# Shaping a minibinder against a KANL3/Tex30 hydrolase-like protein

The target was a KANL3/Tex30 alpha/beta hydrolase-like domain-containing protein from Mycobacteriales, possibly a single domain of it. Its binding site was an exposed beta strand with a helix on either side, together with the adjoining loops.

Target sequence: MSSVSEFDVSDDDGGASEDRVVGTLHRPDADPRAVVVLAHGAGANREATILVAVADELCARGLAVARIDLPYRQRRPKGPPSPSGAGRDRDGIRAATAHVGAVVDRDVPVFVGGHSYGGRQASMVAAESPGLVDGLILTSYPLHPPGKPDRLRTEHFPEIDCGVVVVHGASDPFATHDELVAALELVPGPTTLVEIAGVGHDLRPDRKPVAALTGDAVFAALF

Starting binder sequence: VDLSGLSPAAAALVRQAIRIYRAVDQPREPGRLRIVVKKGNTRASVTFTIDEDGDVPIDVEPSDR

A model of the two together, with the target as the first chain:
Amino acid sequence: MSSVSEFDVSDDDGGASEDRVVGTLHRPDADPRAVVVLAHGAGANREATILVAVADELCARGLAVARIDLPYRQRRPKGPPSPSGAGRDRDGIRAATAHVGAVVDRDVPVFVGGHSYGGRQASMVAAESPGLVDGLILTSYPLHPPGKPDRLRTEHFPEIDCGVVVVHGASDPFATHDELVAALELVPGPTTLVEIAGVGHDLRPDRKPVAALTGDAVFAALF
Amino acid sequence: VDLSGLSPAAAALVRQAIRIYRAVDQPREPGRLRIVVKKGNTRASVTFTIDEDGDVPIDVEPSDR
Repeated sequence: MSSVSEFDVSDDDGGASEDRVVGTLHRPDADPRAVVVLAHGAGANREATILVAVADELCARGLAVARIDLPYRQRRPKGPPSPSGAGRDRDGIRAATAHVGAVVDRDVPVFVGGHSYGGRQASMVAAESPGLVDGLILTSYPLHPPGKPDRLRTEHFPEIDCGVVVVHGASDPFATHDELVAALELVPGPTTLVEIAGVGHDLRPDRKPVAALTGDAVFAALF
Repeated sequence: VDLSGLSPAAAALVRQAIRIYRAVDQPREPGRLRIVVKKGNTRASVTFTIDEDGDVPIDVEPSDR
């Protein structure tokens, strides 16, 4: 029987809780084949429909999956993150990854990812922390601000040596298909882009088989 | 799908994309799914178009080198 538990982790010695990360860990019935940490987009939290859908799917396929509230959510119950806090959010992803790894206590691959902003922070963790991340799972990567295609968020891509899965809606204003294909050429690691027609930034996991496609891509690309 | 004109590396990426597509539940609504797989210098783009009759033409664009 799979299980769900809550956790609350500080990255420091217990001082200010700026780097504190809270999450929900989905454990599969069998020994996990990997550890996954998924972060939410701007304005959301770990209960975002896309995070729950992907976590349920991957856990049903035998992965241990943590959905986390990024540190900025502890300081700001609502609204978007401050750009100045992004480094603390990445520290939170690292802390959650270390915590889940210790709880699972197995020598298995470590994947990180998330939706939109959370996925972007996870991709920067992979670039900044060699050897920590064995694969990236990115839904609706926010390649550039809507209407600003020259403001690419790819500076760290050349440092990503692990496999990358990107799931993207064809109507997403944060990136076109061709923009993503070109951007992913910057990534040294293998990449898999799944584009779904008829959906935008939220991917509508209630209407499209986003969780199933993500699970299929993860198992084809990252294992 | 005819893979005979592809390098072994490109054919492997096309088969990966097809596995991703075929693992999803059947039947499917009309629409397009596009899967691009890149490893090293090899890239394959595979487009699955589900038409209104339920047929699924598969278009393969291997290697954009």

Every structure and binding call here came from prediction, not measurement.

The binder had 65 residues, so all higher residue numbers belong to the target. Its first strand paired with target residues T191 to A197, its helix lay against the target helix carrying D216 and A220, and its second strand reached V181 and E185 on the other flank. Each mutant was built from the best design so far and compared with it.

## The helix face and the paired strand

What was modeled first was I20Y+V36N, and it appeared to impair binding severely. The binder's I20 had rested against D216, A217 and A220, while V36 had touched V181 and made a backbone hydrogen bond to L193. The mutant could not be placed reliably. Tyrosine may have been too bulky for that surface, though either substitution could have been responsible.

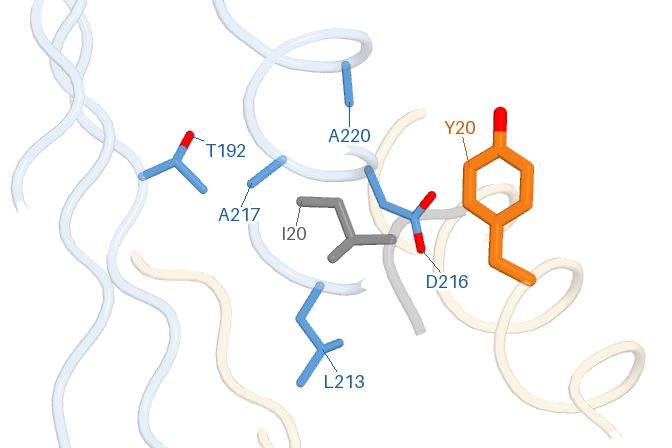
I20Y laid onto the earlier design's pose near D216, A217 and A220, with the old side chain gray, the new one orange and target residues blue. Each close-up shows one of several predicted models, with close polar atoms joined by dashes; the text counts only contacts that most of the models share.

With K38W+R43M, the binder was predicted to bind far less readily. K38 had lain along E185 and T191 and hydrogen-bonded to the backbone of V187 and G189, and R43 had formed a salt bridge with E185. No dependable pose emerged, plausibly because two hydrophobic side chains could not replace this polar network.

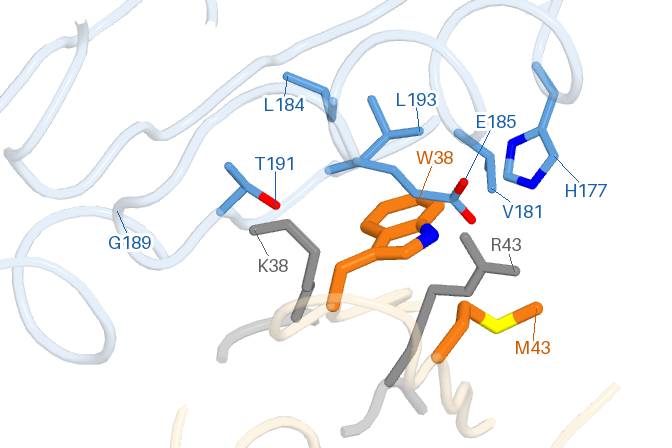
K38W+R43M beside target residues V181, E185, G189 and T191.

I'd call R28M+L33I a predicted winner for binding. R28 had made no steady contact, whereas M28 settled against the target's P209, a suitable nonpolar partner for methionine. I33 kept the leucine's contact with I196 but no longer packed against L213. The new loop contact may have supplied the gain, though neither substitution was tried alone. Both were carried forward.

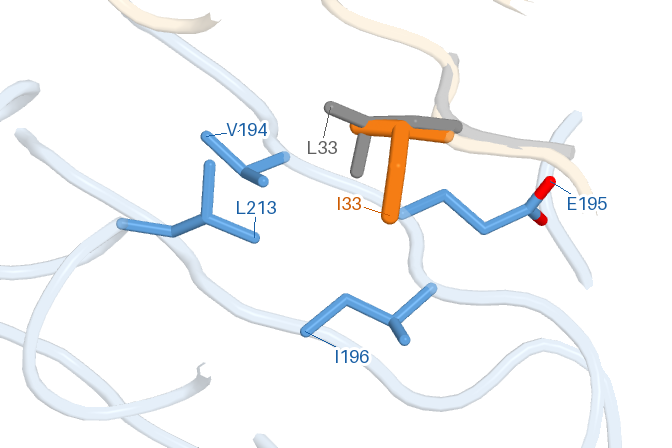
L33I beside target residues V194, E195, I196 and L213.

Had the binder taken on A23G+V24E, the expected result would have been a large loss of binding. A23 had leaned on D216, and V24 had covered A212 and L213 while its backbone bonded to D216. Both replacements only grazed D216, and the binder's R43 lost contact with V181. Glycine may have loosened the helix, and glutamate put a negative charge near an aspartate.

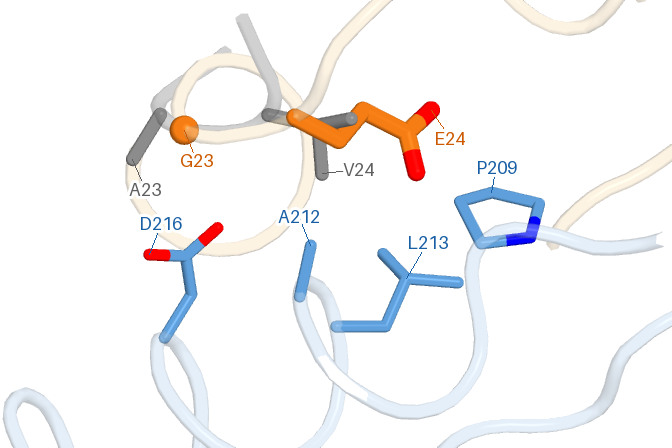
A23G+V24E beside target residues P209, A212, L213 and D216.

The next model carried I33T+K38T, which appeared to weaken binding greatly. T33 lost the packing against I196, and T38 kept only the backbone bond to T191, probably being too short to reach the target loop. The binder's R32 also lost its salt bridge with E195. New salt bridges from its E29 to R207 and K208 did not make up the difference.

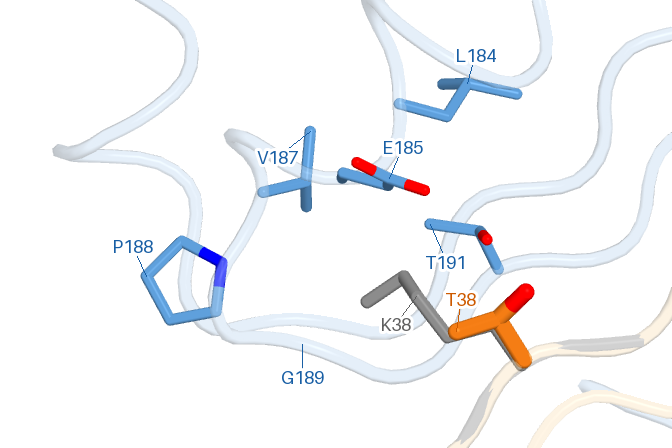
K38T beside target residues E185, V187, G189 and T191.

## The binder's body and its pairing edge

Given R22E+P62S, the binder was predicted to bind more readily. Neither position, in the helix and third strand respectively, touched the target steadily before or after, so the contacts did not explain the gain. An effect on the binder's own fold or charge was possible. Both substitutions joined the best design so far.

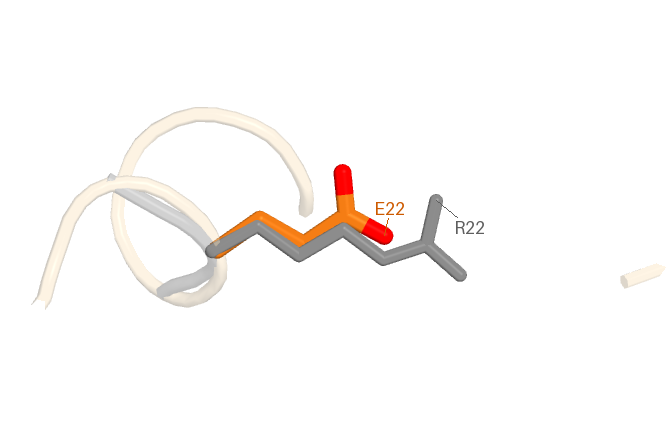
R22E, with no target residue close enough to be drawn.

I'd rate V24I+R32E a loser for predicted binding. I24 still touched L213 but gave up A212 and the backbone bond to D216. E32 kept its backbone bond to A197 but lost the salt bridge with E195, setting like charges near each other. These losses apparently outweighed a hydrogen bond gained between the binder's R34 and H177, and added packing of its V36 against L193.

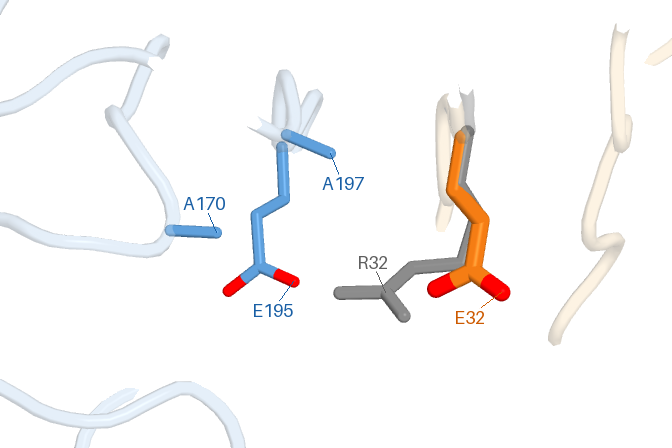
R32E beside target residues A170, E195 and A197.

Adopting E29D+I33K would have brought a steep fall in computed binding. In the best design so far, E29 only brushed R207 and K208, and I33 by then only skimmed V194, E195 and L213. The mutant nonetheless had no trustworthy pose. Position 33 may have needed a nonpolar side chain despite its light contact, a reading consistent with the threonine mutant.

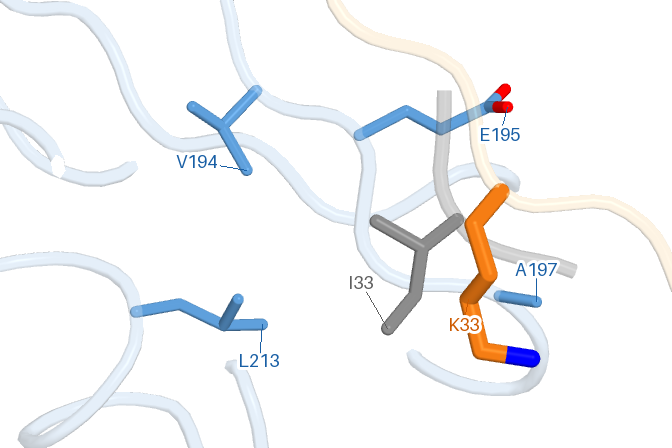
I33K beside target residues V194, E195, A197 and L213.

Modeled next was I35Y+K38V, and it appeared to damage binding badly. I35 had sat against V194, and K38 had tied the end of the binder's strand to V187, G189 and T191. The mutant's placement was uncertain. Valine's side chain could not donate lysine's hydrogen bonds, and tyrosine may have crowded the paired strands.

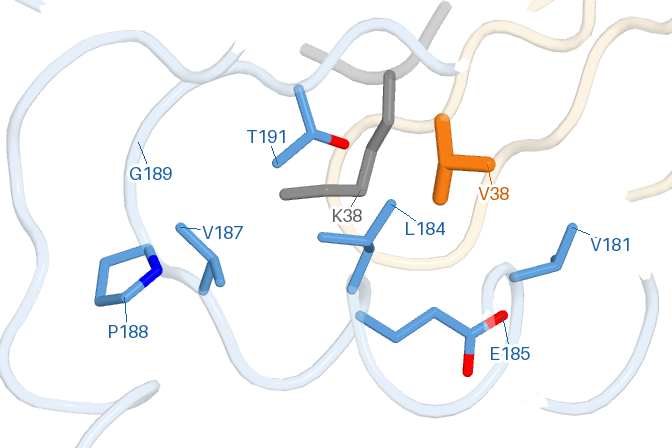
K38V beside target residues E185, V187, G189 and T191.

Carrying Q16E+V36L, the binder was expected to bind less readily. E16 still met A220, and L36 retained both V181 and the backbone bond to L193. Elsewhere in the binder, R34 gained a hydrogen bond to H177 while R43 came off V181. The larger leucine may have displaced R43, or the new charge may have suited the target helix poorly.

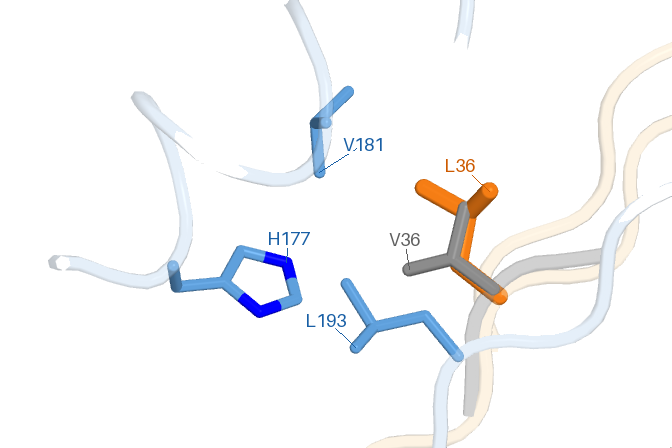
V36L beside target residues H177, V181 and L193.

I'd count V14A+D53R a winner for modeled binding. Helix position 14 and loop position 53 had no lasting target contact in either form, so the interface offered no explanation. The smaller side chain might have adjusted how the binder's helix sat. Both substitutions were kept in the best design so far.

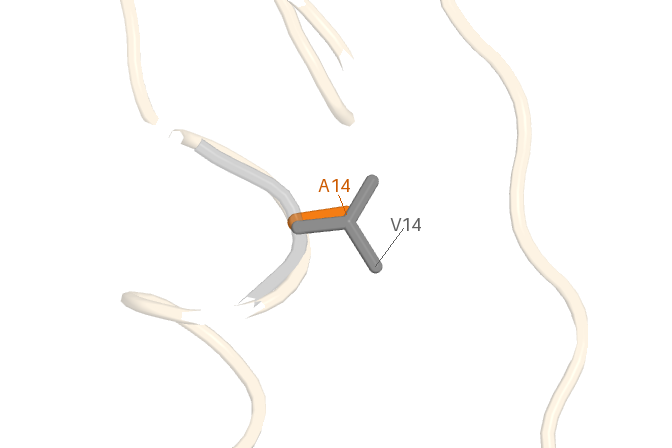
V14A, with no target residue near enough to be shown.

## The strand face toward the target's V181

Had the binder taken on R34Y+V36Q, predicted binding would have stayed about the same. Y34 preserved the arginine's packing against H177 and E195 and its backbone bond, but not its salt bridge. Q36 kept the backbone bond to L193 but left V181, as did R43. R32 also lost its salt bridge and its packing against A197. The contacts did not show why these losses were tolerated, and the pair was not carried forward.

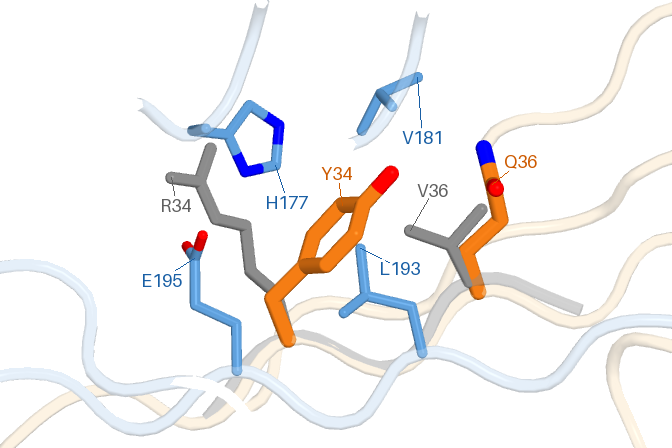
R34Y+V36Q beside target residues H177, V181, L193 and E195.

What was modeled in this case was Q26E+V36T, and it appeared to impair binding. E26 touched P209 as the glutamine had. T36 held the backbone bond to L193 but lost V181, while the binder's I33 gained packing against L213. Trading a methyl group for a hydroxyl may have weakened a nonpolar patch, although the Q36 mutant had lost the same contact at no net cost.

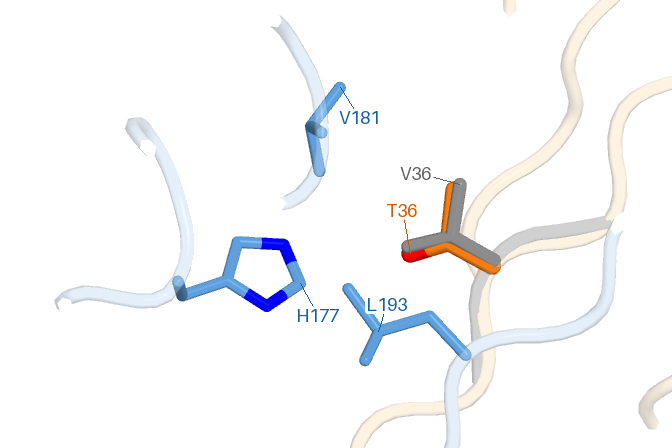
V36T beside target residues H177, V181 and L193.

With V24I+V36R, the binder was computed to bind much less readily. I24 again kept only L213, losing A212 and the bond to D216. R36 retained the valine's contacts, but R43 lost V181, perhaps pushed aside by a second arginine. The binder's Q16 also lost a hydrogen bond to the backbone of A220, so both flanks of the site were disturbed.

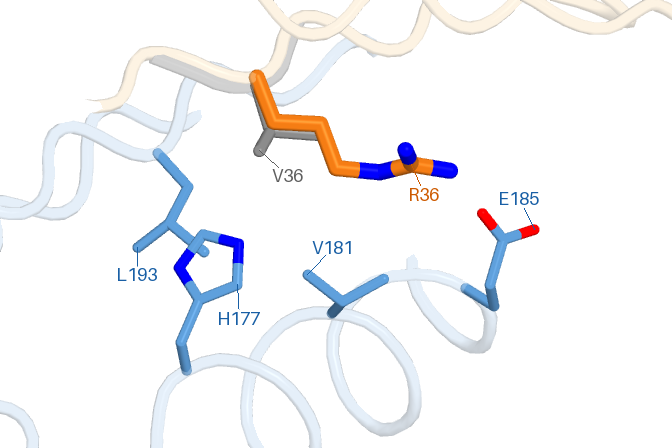
V36R beside target residues H177, V181, E185 and L193.

## The helix, its loop and the neighboring strand

I'd call A23K+I35V a predicted loser for binding. K23 still lay against D216 and V35 against V194, so no lost partner accounted for the drop. Valine, one carbon smaller, may have filled its space less well, or lysine may have been too long for a close approach between helices.

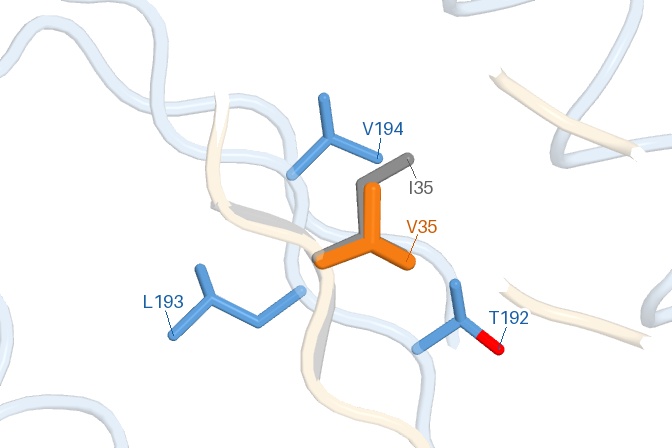
I35V beside target residues T192, L193 and V194.

Taking on V24R+K39R would have lowered the expected binding. R24 touched P209 in place of the valine's contacts with A212, L213 and D216, and R39 only glanced off P190, where the lysine had packed. The binder's Q26 lost P209, while K38 picked up L184. A long, charged residue at position 24 probably fitted the nonpolar patch less well than valine.

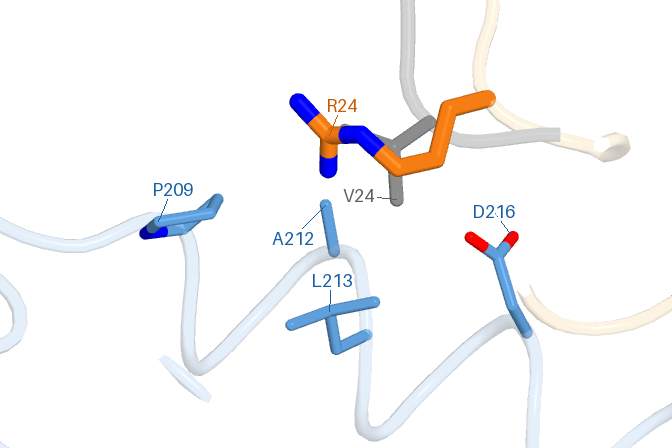
V24R beside target residues P209, A212, L213 and D216.

When A23V+E29M was modeled, it appeared to reduce binding. V23 stayed against D216, and M29 was as marginal to R207 and K208 as the glutamate had been. However, the binder's V24 lost its backbone bond to D216 and gained contact with P209, which Q26 lost. A branched side chain at position 23 may have shifted the end of the helix and the loop beyond it.

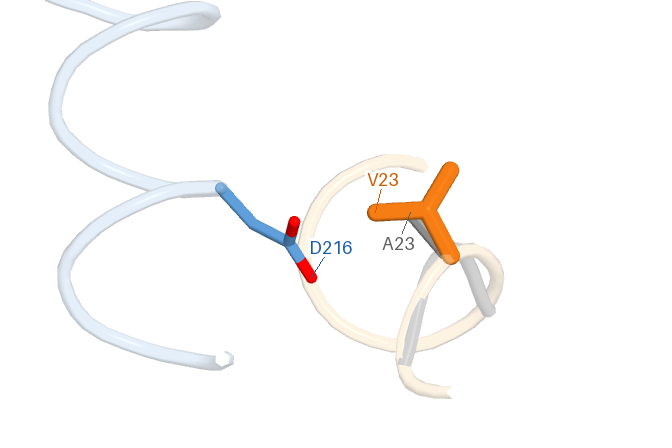
A23V beside target residue D216.

Bearing I20K+I33N, the binder was predicted to bind far less readily. I20 had covered D216, A217 and A220, while I33 had made faint contact with E195 and L213. No convincing bound arrangement was found. Polar side chains at both positions probably disrupted nonpolar packing, though their separate effects were unknown.

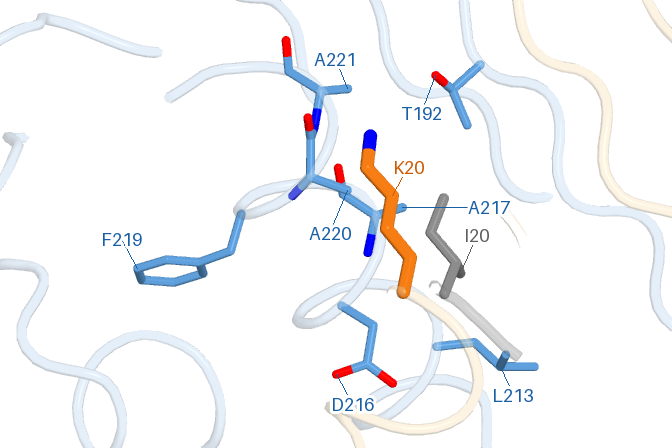
I20K laid onto the earlier design's pose near target residues L213, D216, A217 and A220.

## The interface as a whole

The best design overall carried V14A+R22E+R28M+L33I+D53R+P62S and was predicted to bind far better than the start.

Final binder sequence: VDLSGLSPAAAALARQAIRIYEAVDQPMEPGRIRIVVKKGNTRASVTFTIDERGDVPIDVESSDR

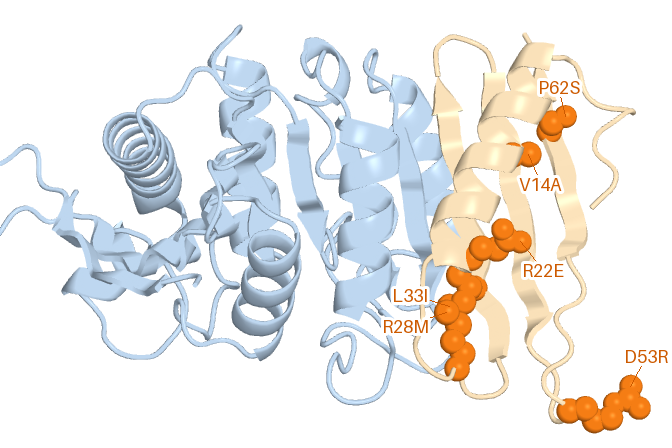
The whole final complex, with the target pale blue, the binder pale orange and side chains that differ from the start as orange spheres.

The predictions favored a binder strand whose residues 32, 34, 36 and 38 made backbone bonds to the target's A197, E195, L193 and T191. Along it, they favored lysine at 38 to reach the backbone of V187 and G189, arginine at 32 facing E195, and isoleucines at 33 and 35. Valine at 36 was never bettered, although glutamine was tolerated alongside tyrosine at 34. K39 rested on P190, and R43 and the untested R65 formed salt bridges with E185.

On the helix side, they favored compact nonpolar residues: I20 against A217 and A220, A23 against D216, and V24 over A212 and L213, with Q16 bonding to A220 and M28 reaching P209. Predicted gains also came from positions with no steady target contact.

Because substitutions came in pairs, each preference remained an inference. The predictions argued against replacing K38, putting polar side chains at 20 or 33, placing bulky rings at 20 or 35, setting an acid opposite E195, or changing the size or charge of residues 23 and 24.